# Mutating a nanobody against a Pedobacter PylC N-terminal domain-containing protein

Target sequence: MKILITGGKSATALKLLKAFTEHEMVLADYDEVPSFSSAAYRFVSLGAKNEDTLAHTLLNNCLDENVAAILPLHDFEIEALAKATILFKEFNIEVLLPNQGDLMQYLNSKKSTNWAVFNHGNLIFATEPNETLIALAQATHLNGAYYVSEDDGQLNLALITI

Starting nanobody: EVQLVESGGGLVQPGGSLRLSCAASGRTSSIRPLGWFRQAPGQEREFVALIGWLGSLADYSDSAKGRFTISRDNAKNTVYLQMNSLKPEDTGVYFCAARPRGRRGYGYWGQGTQVTVSS

The target is a PylC N-terminal domain-containing protein from Pedobacter, possibly just one domain of it. Its binding site includes loop residues D52 and T53, a helical stretch bearing H56, L59, N60, L63, D64 and E65, and another bearing K83, I86, L87, E90 and F91.

All structures and binding effects here are computed predictions, not experimental findings. Each chain is numbered sequentially, without an antibody numbering scheme. Mutations are always in the binder, and each mutant is made from and compared with the running best, initially the starting nanobody.

## L57A

Problem: L57 in CDR2 rests against target I86, L87 and E90. What does trimming it to alanine do?

Solution: Predicted binding is greatly improved, and this becomes the running best. A57 still touches target I86 and L87, while its backbone and binder S56 gain hydrogen bonds to target E90. A smaller side chain probably lets the loop settle around that carboxylate.

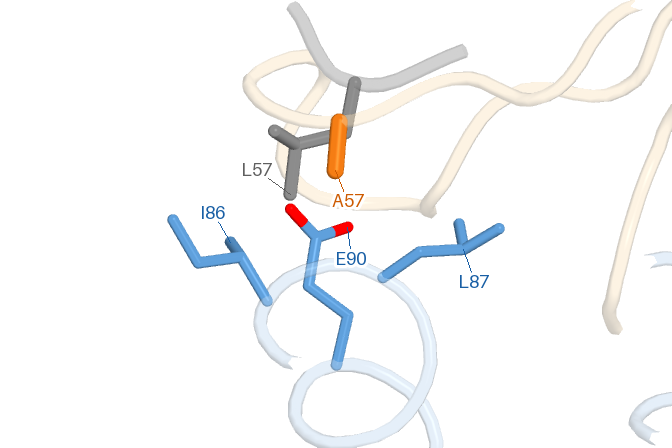
L57A beside target I86, L87 and E90, with the old side chain gray, the new one orange and target residues blue. Dashes in these pictures mark polar contacts in a single prediction; the text goes by what most predictions agree on, which may be fewer bonds.

## D59R

Problem: D59 in CDR2 hydrogen-bonds to the backbone of target H56. How does arginine fare there?

Solution: It is predicted to be severely damaging. No reliable binding pose emerges, so the cause is uncertain, though arginine may be too long for the space.

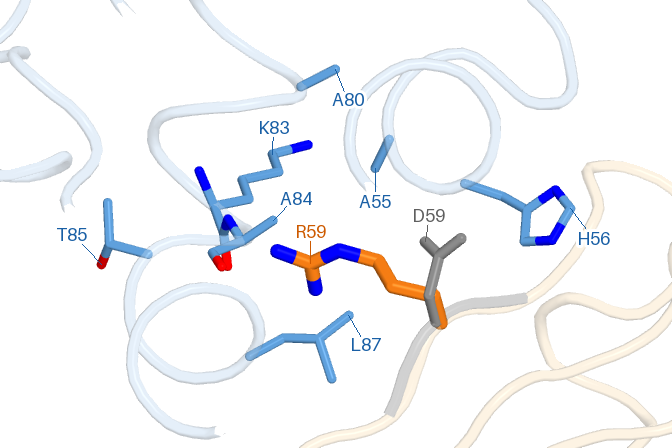
D59R overlaid on the earlier pose, near target A55, H56, K83 and L87.

## R32N/P33R/W53Y/D59S

Problem: In CDR1, R32 touches target F91, and P33 touches target L63 and F91. In CDR2, the W53 backbone bonds to target E90, and D59 to the target H56 backbone. What if all four change?

Solution: The mutant comes out far behind in the prediction. It cannot be placed confidently on the target, and no single mutation can be blamed.

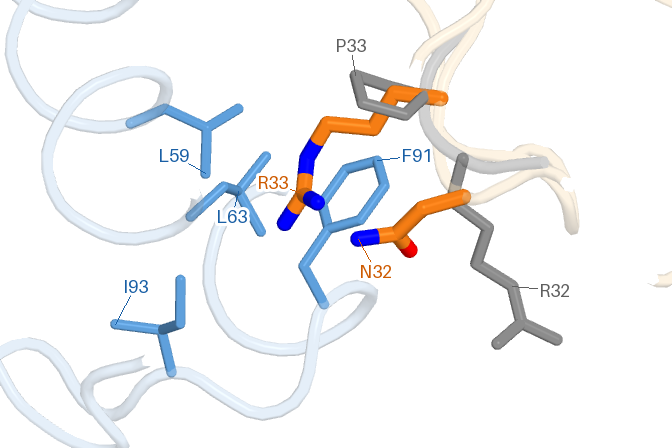
P33R and R32N overlaid on the earlier pose, near target L59, L63 and F91.

## L54E

Problem: L54 in CDR2 lies against target E90 and hydrogen-bonds to it through its backbone. What is the effect of glutamate?

Solution: It is predicted to be advantageous and is carried forward. The backbone bond survives, but the packing goes, as does binder R32's contact with target F91. These contacts do not explain the gain.

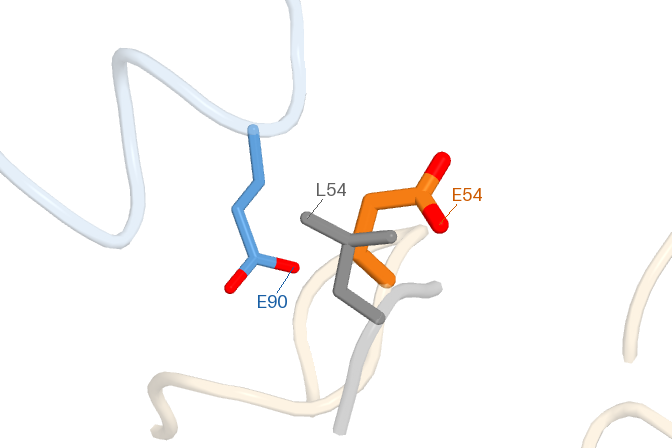
L54E beside target E90.

## P33L

Problem: In the running best, P33 in CDR1 makes no consistent target contact. How does leucine compare?

Solution: The mutant is a better predicted binder and becomes the running best. L33 and R32 both meet target F91, binder D59 reaches target L87, and binder R99 bonds to the target L63 backbone, although several CDR2 bonds to target E90 disappear. Covering the aromatic ring with a hydrophobic side chain plausibly helps.

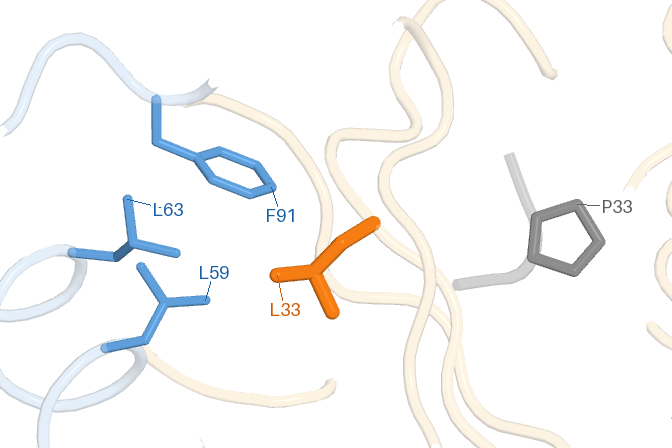
P33L near target L59, L63 and F91, with the old binder overlaid on the new pose.

## R99H

Problem: R99 in CDR3 forms a salt bridge with target D64, touches target L63 and bonds to its backbone. What does histidine do here?

Solution: Predicted binding is reduced. H99 hydrogen-bonds to target N60 and D64 and still touches L63, but the salt bridge and backbone bond are gone. Shorter and mostly neutral, histidine probably complements this acidic patch less well.

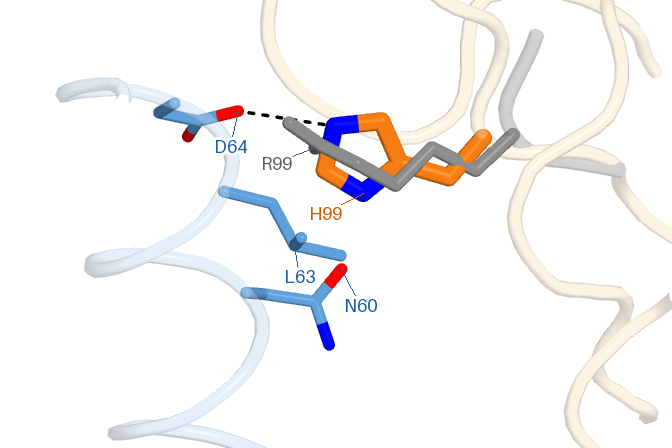
R99H beside target N60, L63 and D64.

## Y106R

Problem: Y106 in CDR3 hydrogen-bonds to target H56 and lies against both it and target N60. What follows from substituting arginine?

Solution: The mutation is predicted to strongly destabilize the complex. Without a trustworthy pose, lost aromatic packing is only a possible explanation.

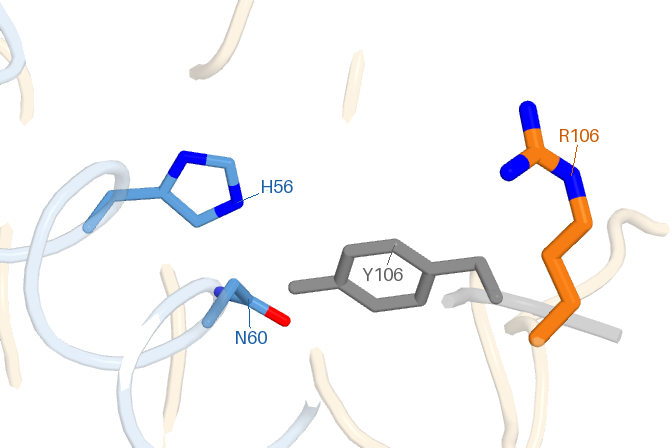
Y106R overlaid on the earlier pose, beside target H56 and N60.

## R32L

Problem: R32 in CDR1 leans on target F91. How does leucine fare?

Solution: Predicted binding is essentially unchanged, and the running best keeps arginine. L32 touches target L63 as well as F91, suggesting that this hydrophobic spot does not need the positive charge.

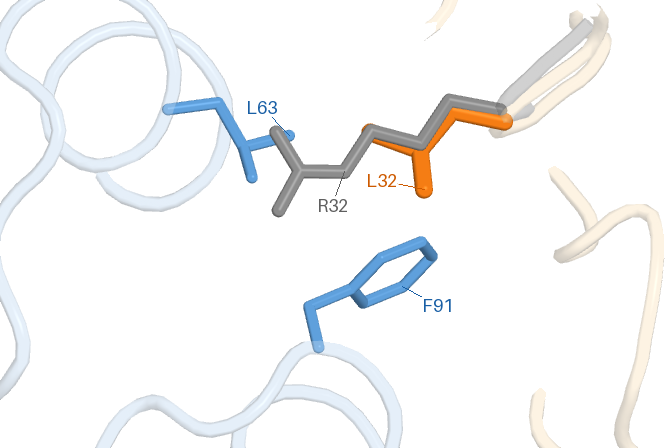
R32L beside target L63 and F91.

## R32H/L33F/R99K/R104T

Problem: R32 and L33 in CDR1 touch target F91, while R99 and R104 in CDR3 form salt bridges with target D64 and E65, respectively. What does replacing them together do?

Solution: The mutant is a far poorer predicted binder. It adopts a different pose, around target N122, L123 and A126. Altering both the hydrophobic and the charged contacts may remove its preference for the original site.

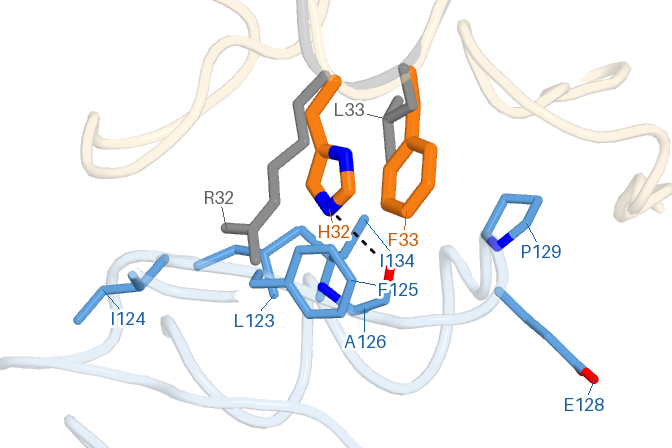
L33F and R32H near target L123, F125 and A126, with the old binder overlaid on the new pose.

## R32D/L50V/S56T/G105Q

Problem: Binder R32 touches target F91, and L50 in CDR2 touches target H56, L59 and L87. The backbones of S56 (CDR2) and G105 (CDR3) bond to target E90 and D64, respectively. How does this combination compare?

Solution: Predicted binding is sharply reduced. D32 and T56 preserve their positions' contacts, but V50 reaches only target H56, and Q105 loses the bond to target D64. Either loss could contribute, though neither is tested alone.

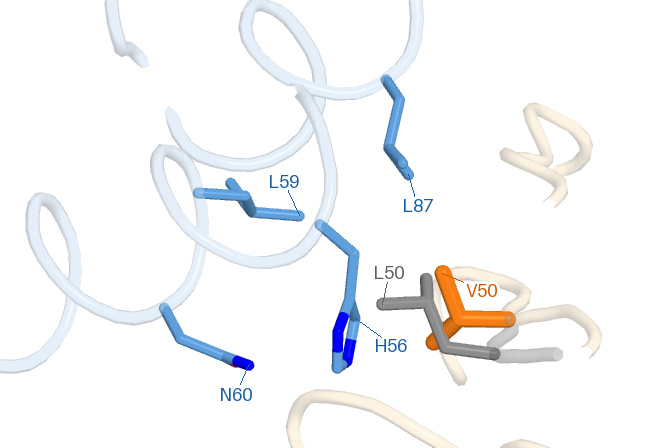
L50V among target H56, L59, N60 and L87.

## R32E/A57K/R104K/G105H

Problem: Binder R32 touches target F91, and A57 contacts target I86, L87 and E90. In CDR3, R104 pairs with target E65, and both R104 and G105 bond to target D64. What results from these four mutations?

Solution: Together they are predicted to be highly damaging. E32 and K57 keep their positions' partners, whereas K104 and H105 only graze target D64. A loosened CDR3 is a plausible cause, but individual effects cannot be separated.

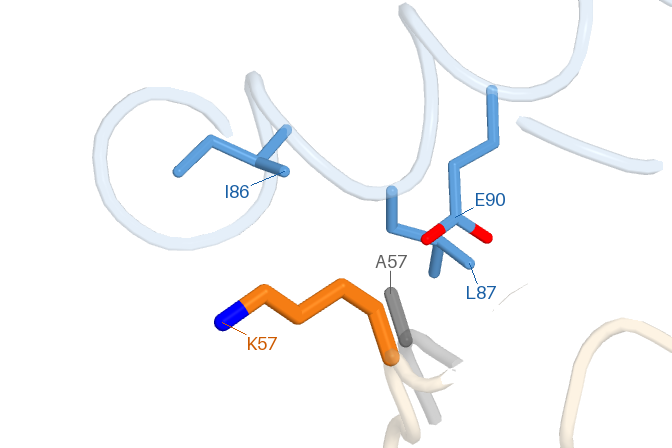
A57K beside target I86, L87 and E90.

## L33N

Problem: L33 in CDR1 sits against target F91. What does the similarly sized asparagine do?

Solution: It comes out far behind in the prediction. N33 still meets F91, but binder L50 loses target L87 and binder A57 loses target I86. A polar amide probably suits this hydrophobic patch poorly.

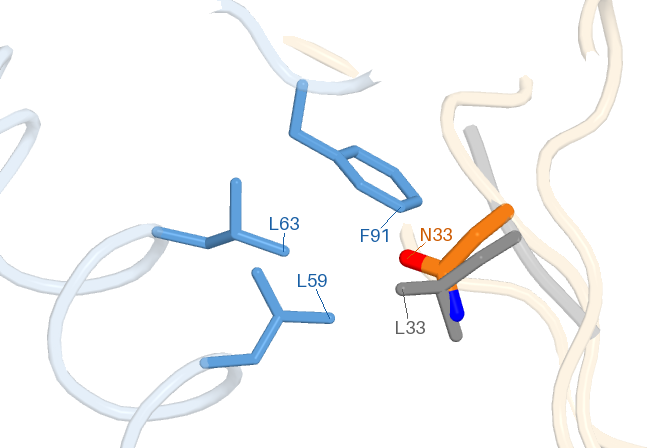
L33N near target L59, L63 and F91.

## R32P

Problem: R32 in CDR1 contacts target F91. What happens with proline?

Solution: Predicted binding is greatly reduced. P32 retains that contact, but binder S56 loses its bond to target E90 and binder D59 leaves target L87. Since leucine is tolerated here, proline's backbone constraint is a likelier cause than lost charge.

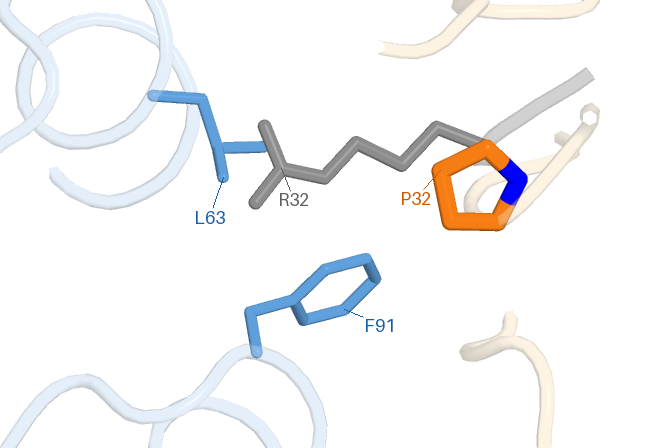
R32P beside target L63 and F91.

## R32L/G55L/S56G/A58T

Problem: Binder R32 touches target F91. In CDR2, G55 grazes target E90, the S56 backbone bonds to it, and A58 brushes target L87. How does this set fare?

Solution: It comes out ahead in the prediction and becomes the running best. L32 adds target L63, L55 lies against target E90, and the backbones of binder E54, L55 and G56 all bond to that glutamate. T58 remains peripheral, and binder L50 and A57 lose some packing. R32L alone makes little difference, so the CDR2 mutations probably contribute, though none is isolated.

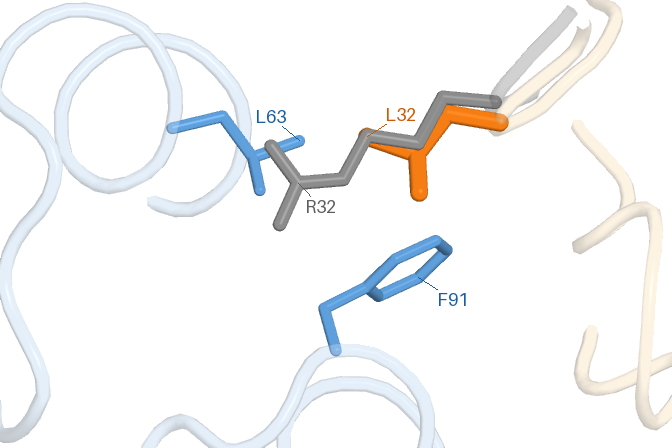
R32L in the combined mutant, beside target L63 and F91.

## L50K

Problem: L50 in CDR2 now rests against target H56. What is the effect of lysine?

Solution: It is predicted to strongly destabilize the complex. K50 hydrogen-bonds to target H56, while binder Y106 loses its own bond to that residue. Lysine may compete with the tyrosine and bring charge into a largely nonpolar space.

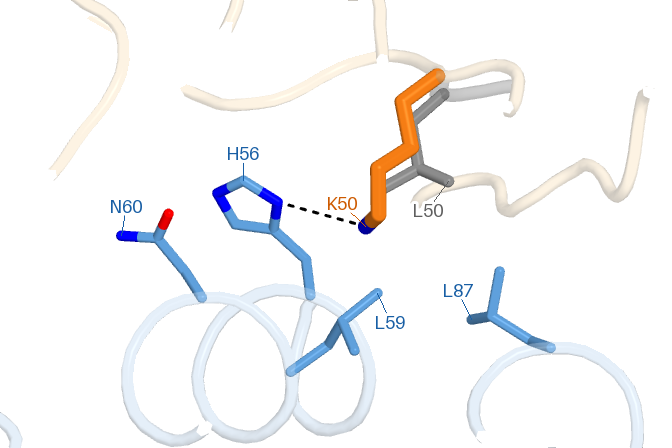
L50K among target H56, L59, N60 and L87.

## L32F/L50T/G56N/Y106P

Problem: Binder L32 touches target L63 and F91, binder L50 and Y106 both contact target H56, and the binder G56 backbone bonds to target E90. What do these mutations across all three CDRs yield?

Solution: They give a much poorer predicted binder with no dependable pose. Losing the contacts around target H56 may matter, but the cause is unresolved.

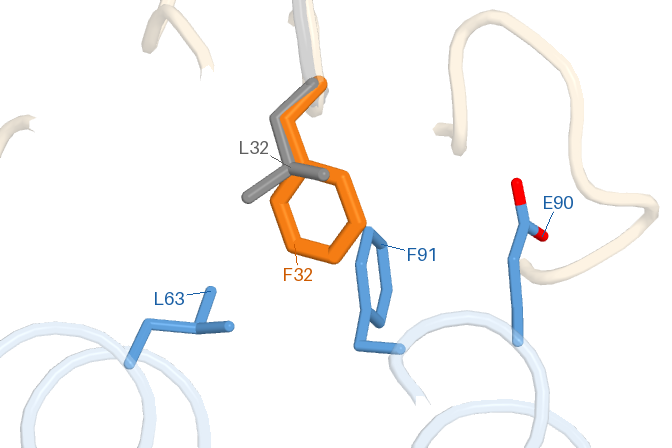
L32F overlaid on the earlier pose, near target L63, E90 and F91.

## R99H in the R32L/G55L/S56G/A58T background

Problem: R99 in CDR3 now bonds to target N60, besides contacting target L63 and pairing with D64. How does histidine fare in this setting?

Solution: Predicted binding is reduced again, this time greatly. H99 bonds to target N60 and D64 without a salt bridge. Binder R104 also loses its bond to the target D64 backbone and approaches the like-charged target R42. Arginine at 99 may therefore help position CDR3.

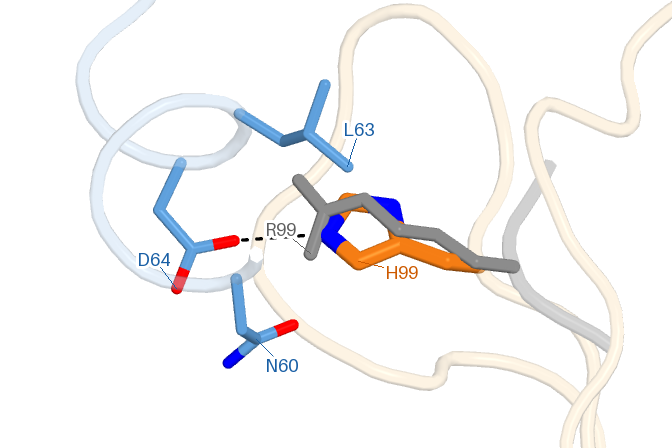
R99H in this background, beside target N60, L63 and D64.

## What this target wants from a binder

The overall best carries R32L/P33L/L54E/G55L/S56G/L57A/A58T. It is a far better predicted binder than the start, with a confidently modelled interface.

Final sequence: EVQLVESGGGLVQPGGSLRLSCAASGRTSSILLLGWFRQAPGQEREFVALIGWELGATDYSDSAKGRFTISRDNAKNTVYLQMNSLKPEDTGVYFCAARPRGRRGYGYWGQGTQVTVSS

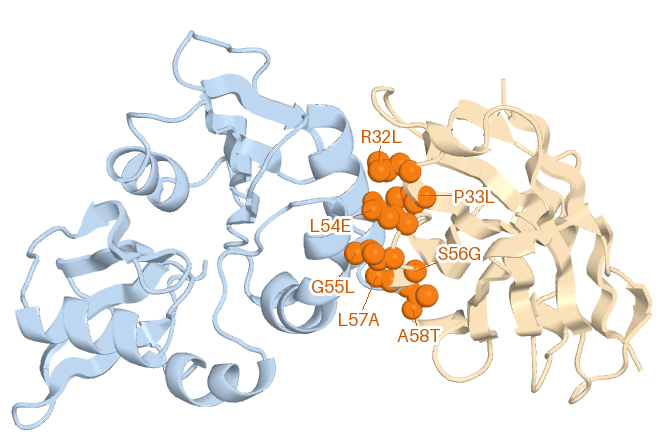
The final complex, with the target pale blue, the binder pale orange and side chains that differ from the start as orange spheres.

Around target L63 and F91, the predictions favor leucine at binder position 33 and accept leucine or arginine at 32. At target E90, they favor backbone hydrogen bonds from binder residues 54 to 57, with a small alanine at 57. Glutamate is preferred to leucine at 54, for unclear reasons.

Around target H56, they favor keeping the binder's hydrophobic L50, short acidic D59 and aromatic Y106; framework F37 and F47 also pack there but are untested. The target's acidic D64 and E65 appear best served by binder R99 and R104, with glycine at 105, although the evidence for 104 and 105 comes only from combined mutations.

In the binder, the predictions argue against proline at 32, polar asparagine at 33, histidine at 99, and long, positively charged side chains at 50, 59 or 106.